Q: The target is an antibiotic biosynthesis monooxygenase from an unclassified Nocardioides, possibly a single domain of it: MLVVNRFRVSEHDVASFRARVEEAHALLAACAGYVEGTVGRNVDQPDLWLLTTRWANVGSYRRALSSYDVKLGAWELLGTALDEPSAYEVVEPGGELNEPLARET

The starting binder is a 119-residue nanobody: EVQLVESGGGLVKPGGSLRLSCAASGFTVSDYYMAWFRQAPGKEREFVSKIHPNGTIPYADSVKGRFTISRDNAKNSLYLQMNSLRAEDTAVYYCARLEDDGGQIRTIWGQGTLVTVSS

This is the structural model for those sequences.
Amino acid sequence: MLVVNRFRVSEHDVASFRARVEEAHALLAACAGYVEGTVGRNVDQPDLWLLTTRWANVGSYRRALSSYDVKLGAWELLGTALDEPSAYEVVEPGGELNEPLARET
Amino acid sequence: EVQLVESGGGLVKPGGSLRLSCAASGFTVSDYYMAWFRQAPGKEREFVSKIHPNGTIPYADSVKGRFTISRDNAKNSLYLQMNSLRAEDTAVYYCARLEDDGGQIRTIWGQGTLVTVSS
């Protein structure tokens, strides 16, 4: 399970954003099923940042989001991410895909 | 439909007090993470306080001992009592509902209420 959150961060706010995203990342990293994660800054658009995390499965990610410590310390940051789909299945070479969810009505 | 309407903002002298209200409609406040945020001119919105569905109430360090969050389930409303106000508390104050929408955290904001702390 791969999660990608992107953020627009003004130059004025970079120091505070770094502290907040590092705290949010550390809280997520302490959860069961966390595999790895990275904070990145776009090299061509320095106001564009990302937090990417990898999880054992969707269930472990959802439990991490609902945990007390993550709700307390990370939801405020995650709620400022760009309004775009963030959750991806990992696609391995030659791997099978899961059945897509029907979301349109 | 979900709506949050803040009220109670105004001009107050340093050391004064103000009580903010947030009337919620379209959902039950006790079922959600409800919070107060504030945004000073030229700054990002910052966390002030929230009330967890289990009753736990964390505060930002800058407001501990001065601000009190509460809710009234019968009126479906959230409140922020602000005491010992300082010039640095000047901001637009927002009521917010945070939710997990399919693994993405979404925030629903009110329109905001302006608090000005000035001599």

Where is the site?

A: It is mostly helical, including target Y61, R62, L65, Y68, K71, L72, W75 and E76, with a loop carrying D83 and E84. Numbering is sequential along each chain and follows no antibody scheme. All structures and effects here are computed, and none is confirmed by experiment.

Q: What do Y33F in the binder's CDR1 and L98E in its CDR3 do together?

A: Predicted affinity decreases. Neither this variant nor the start is placed reliably on the target, so contacts cannot explain why. The start remains the current lead.

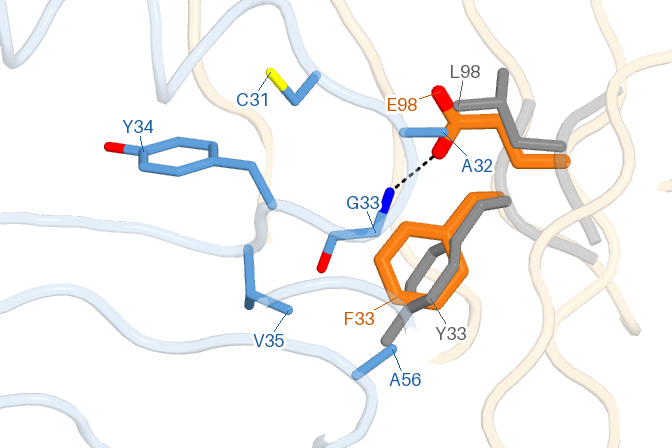
Y33F and L98E, with the old binder laid onto the new pose, old side chains in gray, new ones in orange and target residues including C31, Y34 and V35 in blue. Throughout, dashed lines are the polar contacts of just the one model drawn; the discussion ignores those that don't recur across predictions.

Q: What about I105T in CDR3?

A: This variant is expected to be a weaker binder and is set aside. Threonine is smaller and more polar than isoleucine, but the pose is too uncertain to link that to a contact.

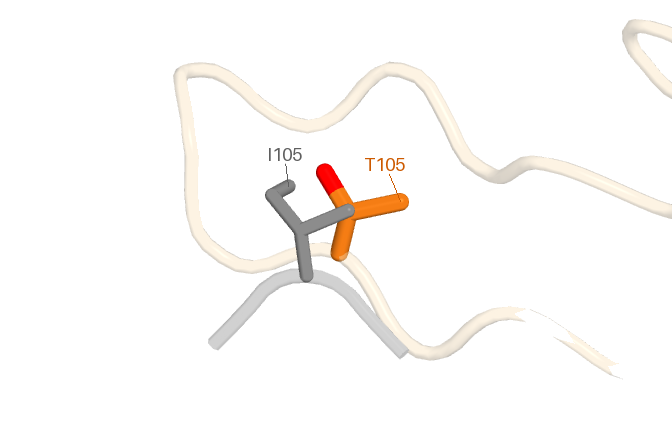
I105T, with the old binder laid onto the new pose.

Q: How do H52L and P53D in CDR2 fare?

A: Predicted affinity increases, and this variant becomes the current lead. A well-defined pose appears, with binder L52 resting against target K71 and D53 forming a salt bridge to it. Leucine plausibly suits the lysine's hydrocarbon stem and aspartate its charged tip, though neither substitution can be credited alone.

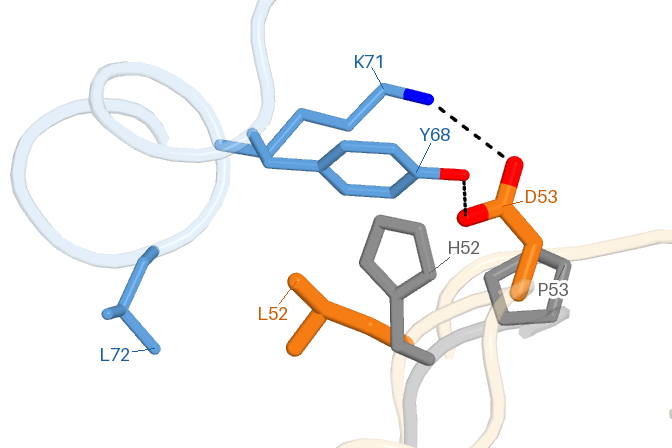
H52L and P53D with target Y68, K71 and L72.

Q: And R106H in CDR3?

A: Predicted affinity is essentially unchanged, so the current lead keeps arginine. R106 forms a salt bridge with target D83, which histidine only grazes. That charge pair apparently adds little.

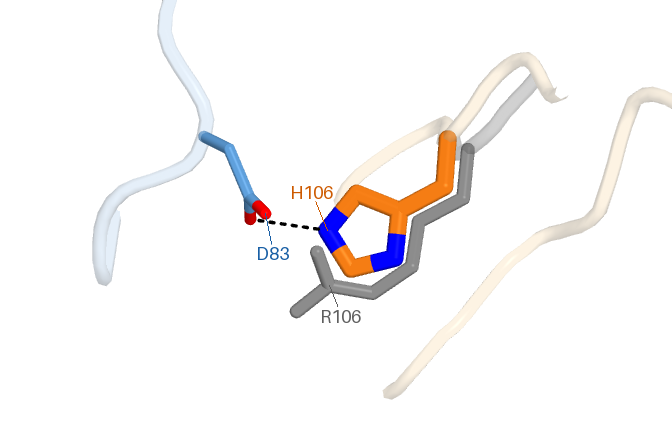
R106H with target D83.

Q: What happens with K50W in CDR2 and G102W in CDR3?

A: The pair is predicted to destabilize the complex greatly and is dropped. Binder K50 has a salt bridge to target E76 and hydrogen bonds to the backbone of K71 and L72, while binder G102 just brushes target R62. With both tryptophans, no reliable pose remains. Losing the lysine's polar contacts is a plausible cause, as is added bulk at either position.

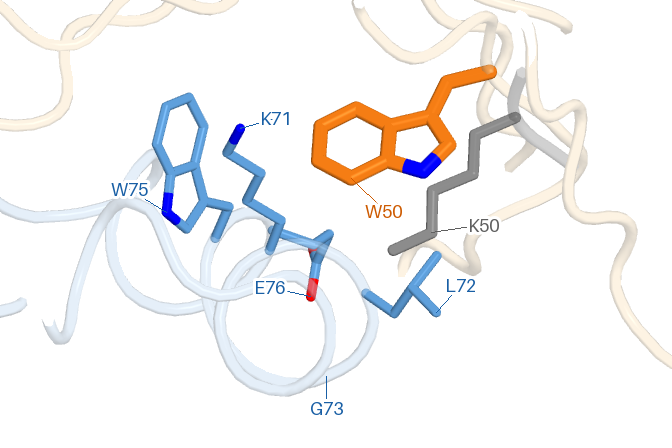
K50W with target K71, L72, W75 and E76.

Q: What does E99Y in CDR3 do?

A: Predicted affinity is higher, and Y99 joins the current lead. Both side chains make only marginal contact with target W75, so direct contacts do not explain the gain. Elsewhere, binder L98 meets target E76, and binder K50 loses its hydrogen bond to the target K71 backbone. The benefit may be indirect.

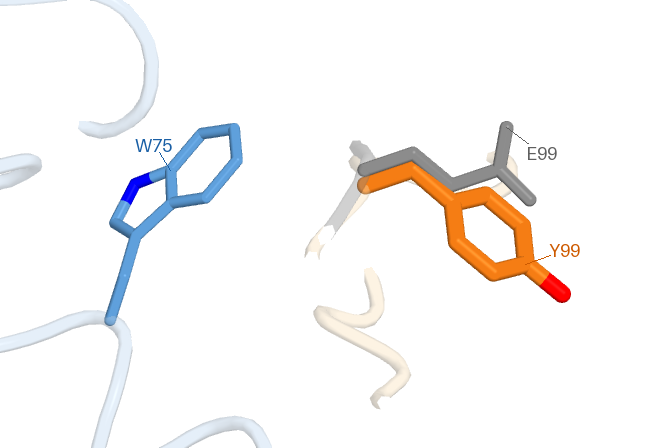
E99Y with target W75.

Q: How about P58A in CDR2?

A: This variant is expected to be a much stronger binder and becomes the current lead. Proline lies against target L72, which alanine hardly reaches. However, binder L52 now meets L72, and binder D53 gains packing and a hydrogen bond with target Y68. Binder T56 and L98 lose contact with target Y68 and E76, respectively. Removing the rigid proline may let CDR2 settle more favorably.

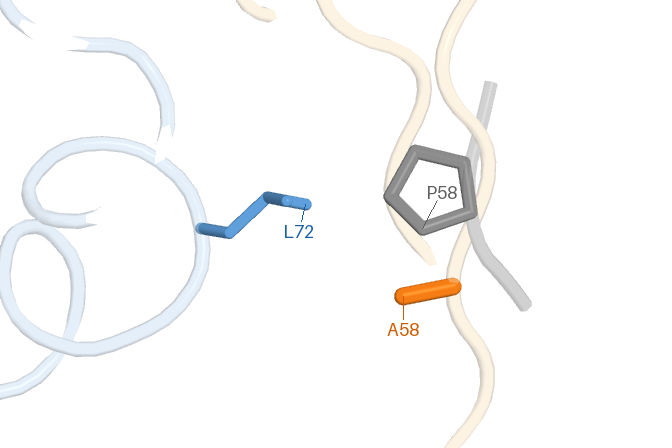
P58A with target L72.

Q: What is the effect of D53E?

A: Predicted affinity is lower, so aspartate stays. Glutamate preserves the salt bridge with target K71 but loses the hydrogen bond and packing with Y68, and binder F47 parts from target E76. With the charge unchanged, the extra methylene probably puts the carboxylate out of position for Y68.

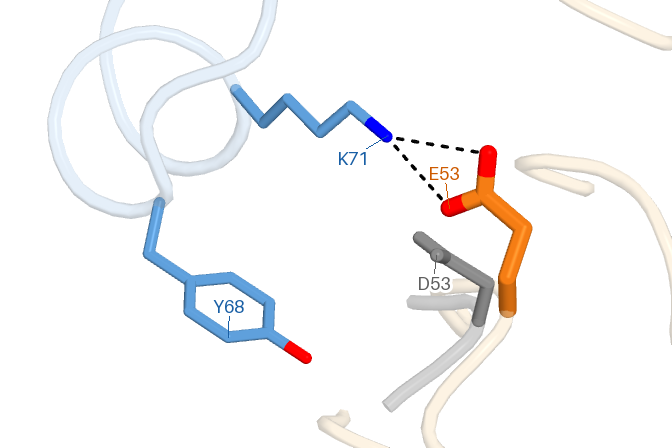
D53E with target Y68 and K71.

Q: And Y33R combined with R106K?

A: Predicted affinity decreases sharply, and neither is kept. In the current lead, binder Y33 sits against target K71 and W75, and binder R106 pairs with target D83. The variant cannot be placed with confidence. Since histidine is tolerated at 106, suspicion falls on swapping an aromatic ring for a positive charge beside K71, but Y33R is not tested alone.

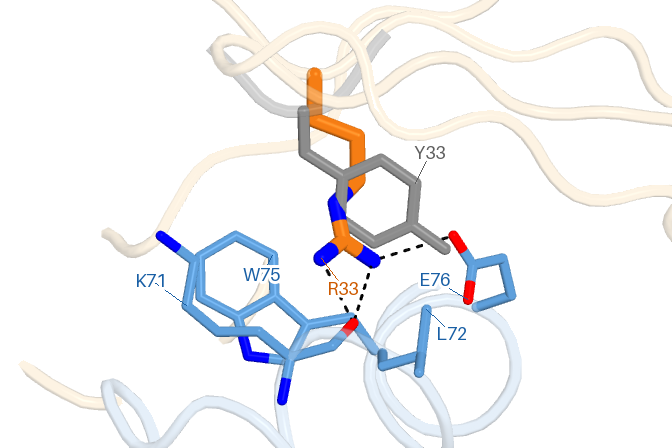
Y33R with target K71, L72, W75 and E76.

Q: What about D100S and G102L in CDR3?

A: Together they are predicted to destabilize the complex, so the current lead stands. Serine retains D100's contact with target W75 but loses its salt bridge with R62. Leucine at 102 trades glycine's faint contact with R62 for packing against target R103. The missing charge pair may matter, although the two effects cannot be separated.

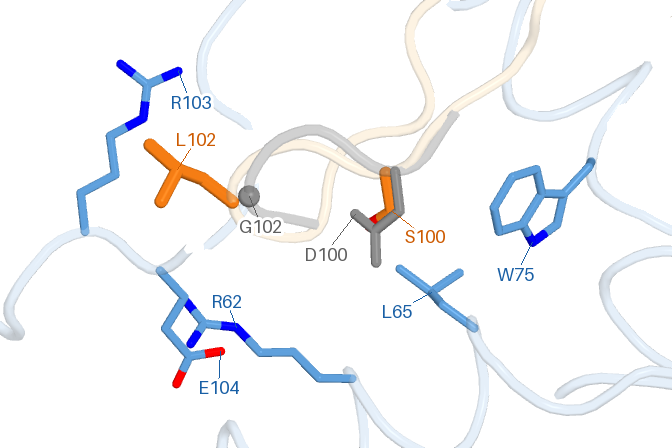
D100S and G102L with target R62, W75 and R103.

Q: How does I105Y fare?

A: It is expected to be a much weaker binder, and isoleucine stays. I105 nestles among target L65, W75, L78 and G79. Tyrosine loses G79, reaches V70 and K71, and hydrogen-bonds to the L65 backbone. Other contacts appear too, but binder D53 loses its links to target Y68 and K71. The larger ring seems to fit only at CDR2's expense.

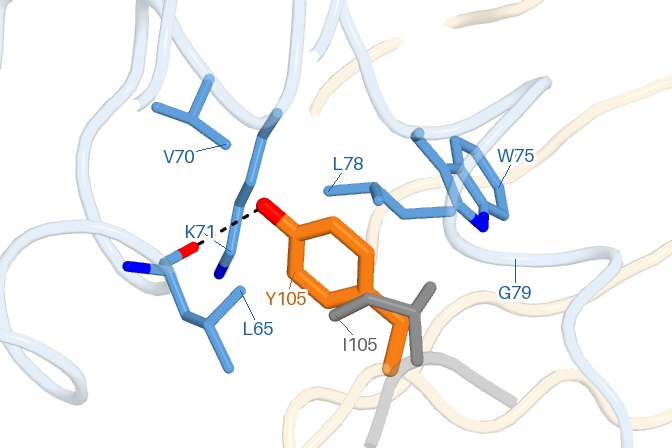
I105Y with target L65, V70, K71, W75, L78 and G79.

Q: What do L98N and R106Q do together?

A: Predicted affinity is far lower, and both are discarded. Asparagine still contacts target W75, as leucine does, while glutamine gives up the salt bridge to target D83 and only skims E84. The binder shifts, bringing its F37 against target G79 and T80 and taking its D53 away from target Y68 and K71. A polar residue may suit W75 less well, but either substitution could drive the shift.

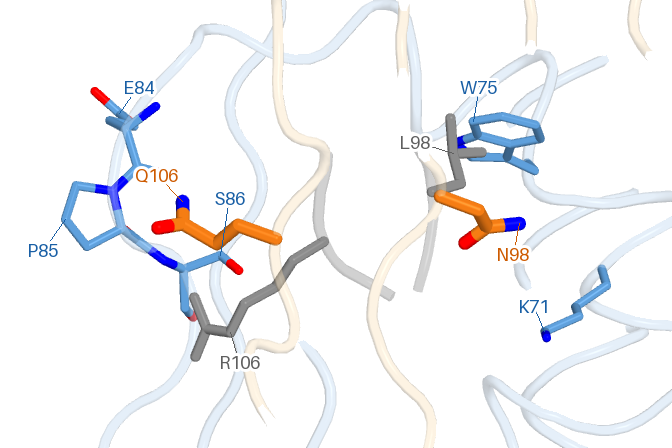
L98N and R106Q, with the old binder laid onto the new pose, near target K71, W75 and E84.

Q: And D53W?

A: It is predicted to destabilize the complex severely and is not carried forward. Tryptophan leans on target K71 but cannot form the salt bridge, and aspartate's contacts with target Y68 vanish. Binder L52 and N54 also lose target L72 and Y68, respectively. A bulky neutral ring appears to unsettle this whole stretch of CDR2.

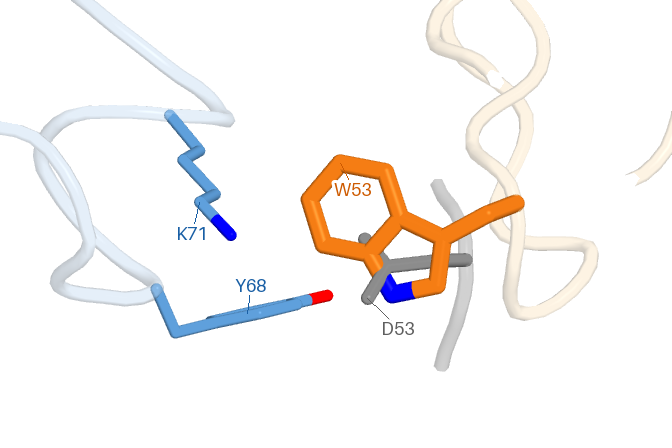
D53W with target Y68 and K71.

Q: What happens with K50R?

A: Predicted affinity decreases, so lysine is retained. Both residues contact target L72, hydrogen-bond to its backbone and form a salt bridge with target E76. The contacts do not account for the difference, though arginine's broader tip may fit less comfortably.

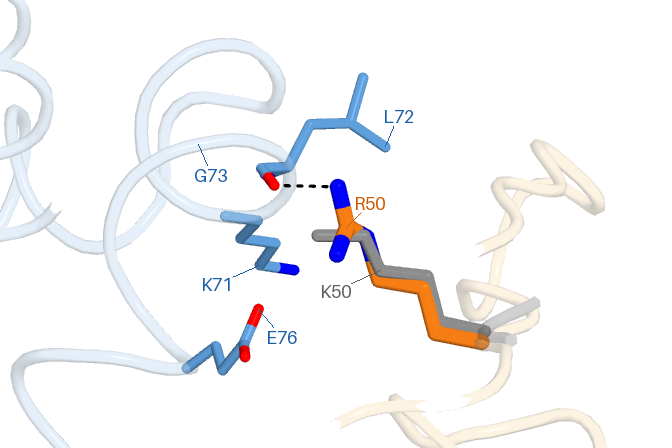
K50R with target K71, L72, G73 and E76.

Q: How about A58D?

A: Predicted affinity stays about level, and the current lead keeps alanine. Aspartate makes fuller contact with target L72 without an evident benefit. This suggests that proline's drawback here lies in its backbone constraint more than in touching L72.

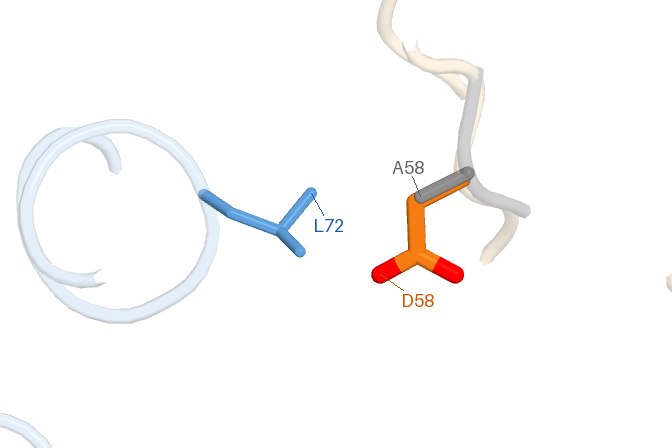
A58D with target L72.

Q: What does N54S in CDR2 do?

A: This variant is expected to be a weaker binder and is set aside. N54 rests against target Y68, whereas the shorter serine has no lasting target contact. Neighboring D53 also loses its packing and hydrogen bond with Y68, so asparagine may help hold the loop against that ring.

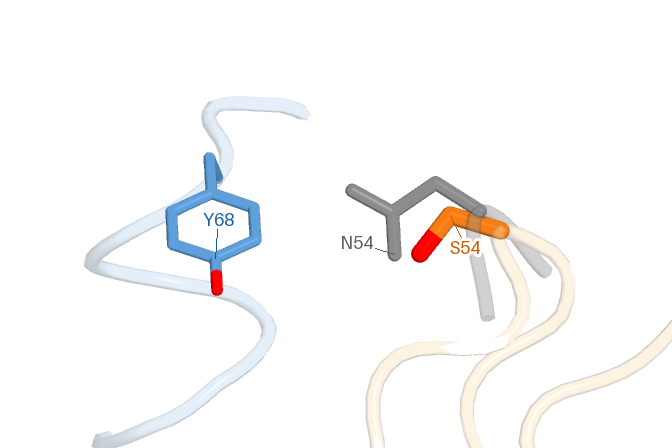
N54S with target Y68.

Q: And G102D?

A: Predicted affinity hardly changes, so glycine stays. Aspartate turns a glancing contact with target R62 into a salt bridge. The cost of stripping water from the charges, or of losing glycine's flexibility, may offset that attraction.

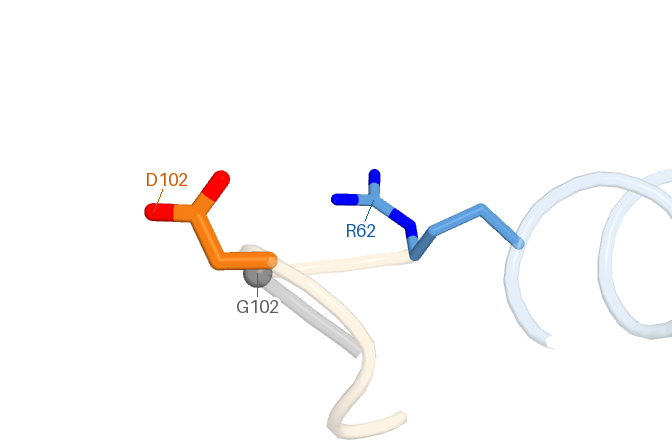
G102D with target R62.

Q: Which variant ranks highest overall?

A: The one carrying H52L, P53D, P58A and E99Y, with a confidently modelled interface and far higher predicted affinity than the start. Its sequence is: EVQLVESGGGLVKPGGSLRLSCAASGFTVSDYYMAWFRQAPGKEREFVSKILDNGTIAYADSVKGRFTISRDNAKNSLYLQMNSLRAEDTAVYYCARLYDDGGQIRTIWGQGTLVTVSS

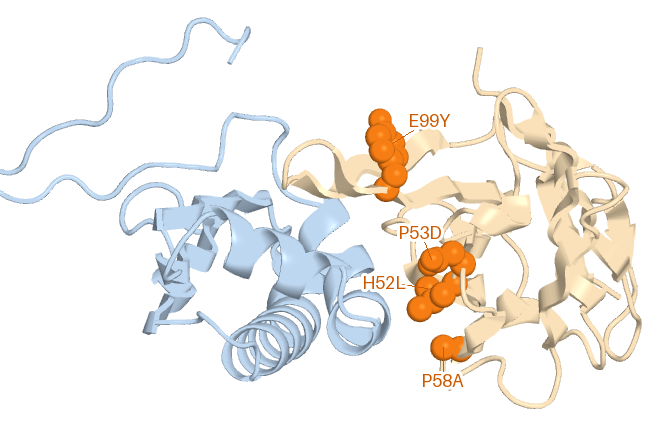
The whole final complex, with the target in pale blue, the binder in pale orange and side chains that differ from the start as orange spheres.

Q: What does this target want from a binder?

A: The predictions favor a CDR2 fitted closely to target Y68, K71, L72 and E76. On the binder, that means lysine at 50 to pair with E76, leucine at 52 against Y68 and L72, a short acid at 53 to reach both Y68 and K71, and asparagine at 54 beside Y68. Position 58 accepts alanine or aspartate.

They also favor hydrophobic cover around target W75 from binder Y33, L98 and I105, with binder D100 pairing with target R62, although the evidence for 33, 98 and 100 comes from paired substitutions. Tyrosine is preferred to glutamate at 99 for unclear reasons, and salt bridges from 102 or 106 seem optional.

The predictions argue against proline at 58, arginine at 50, glutamate or tryptophan at 53, serine at 54, and threonine or tyrosine at 105. Every variant that breaks binder D53's hold on target Y68 has lower predicted affinity, even when it gains contacts elsewhere.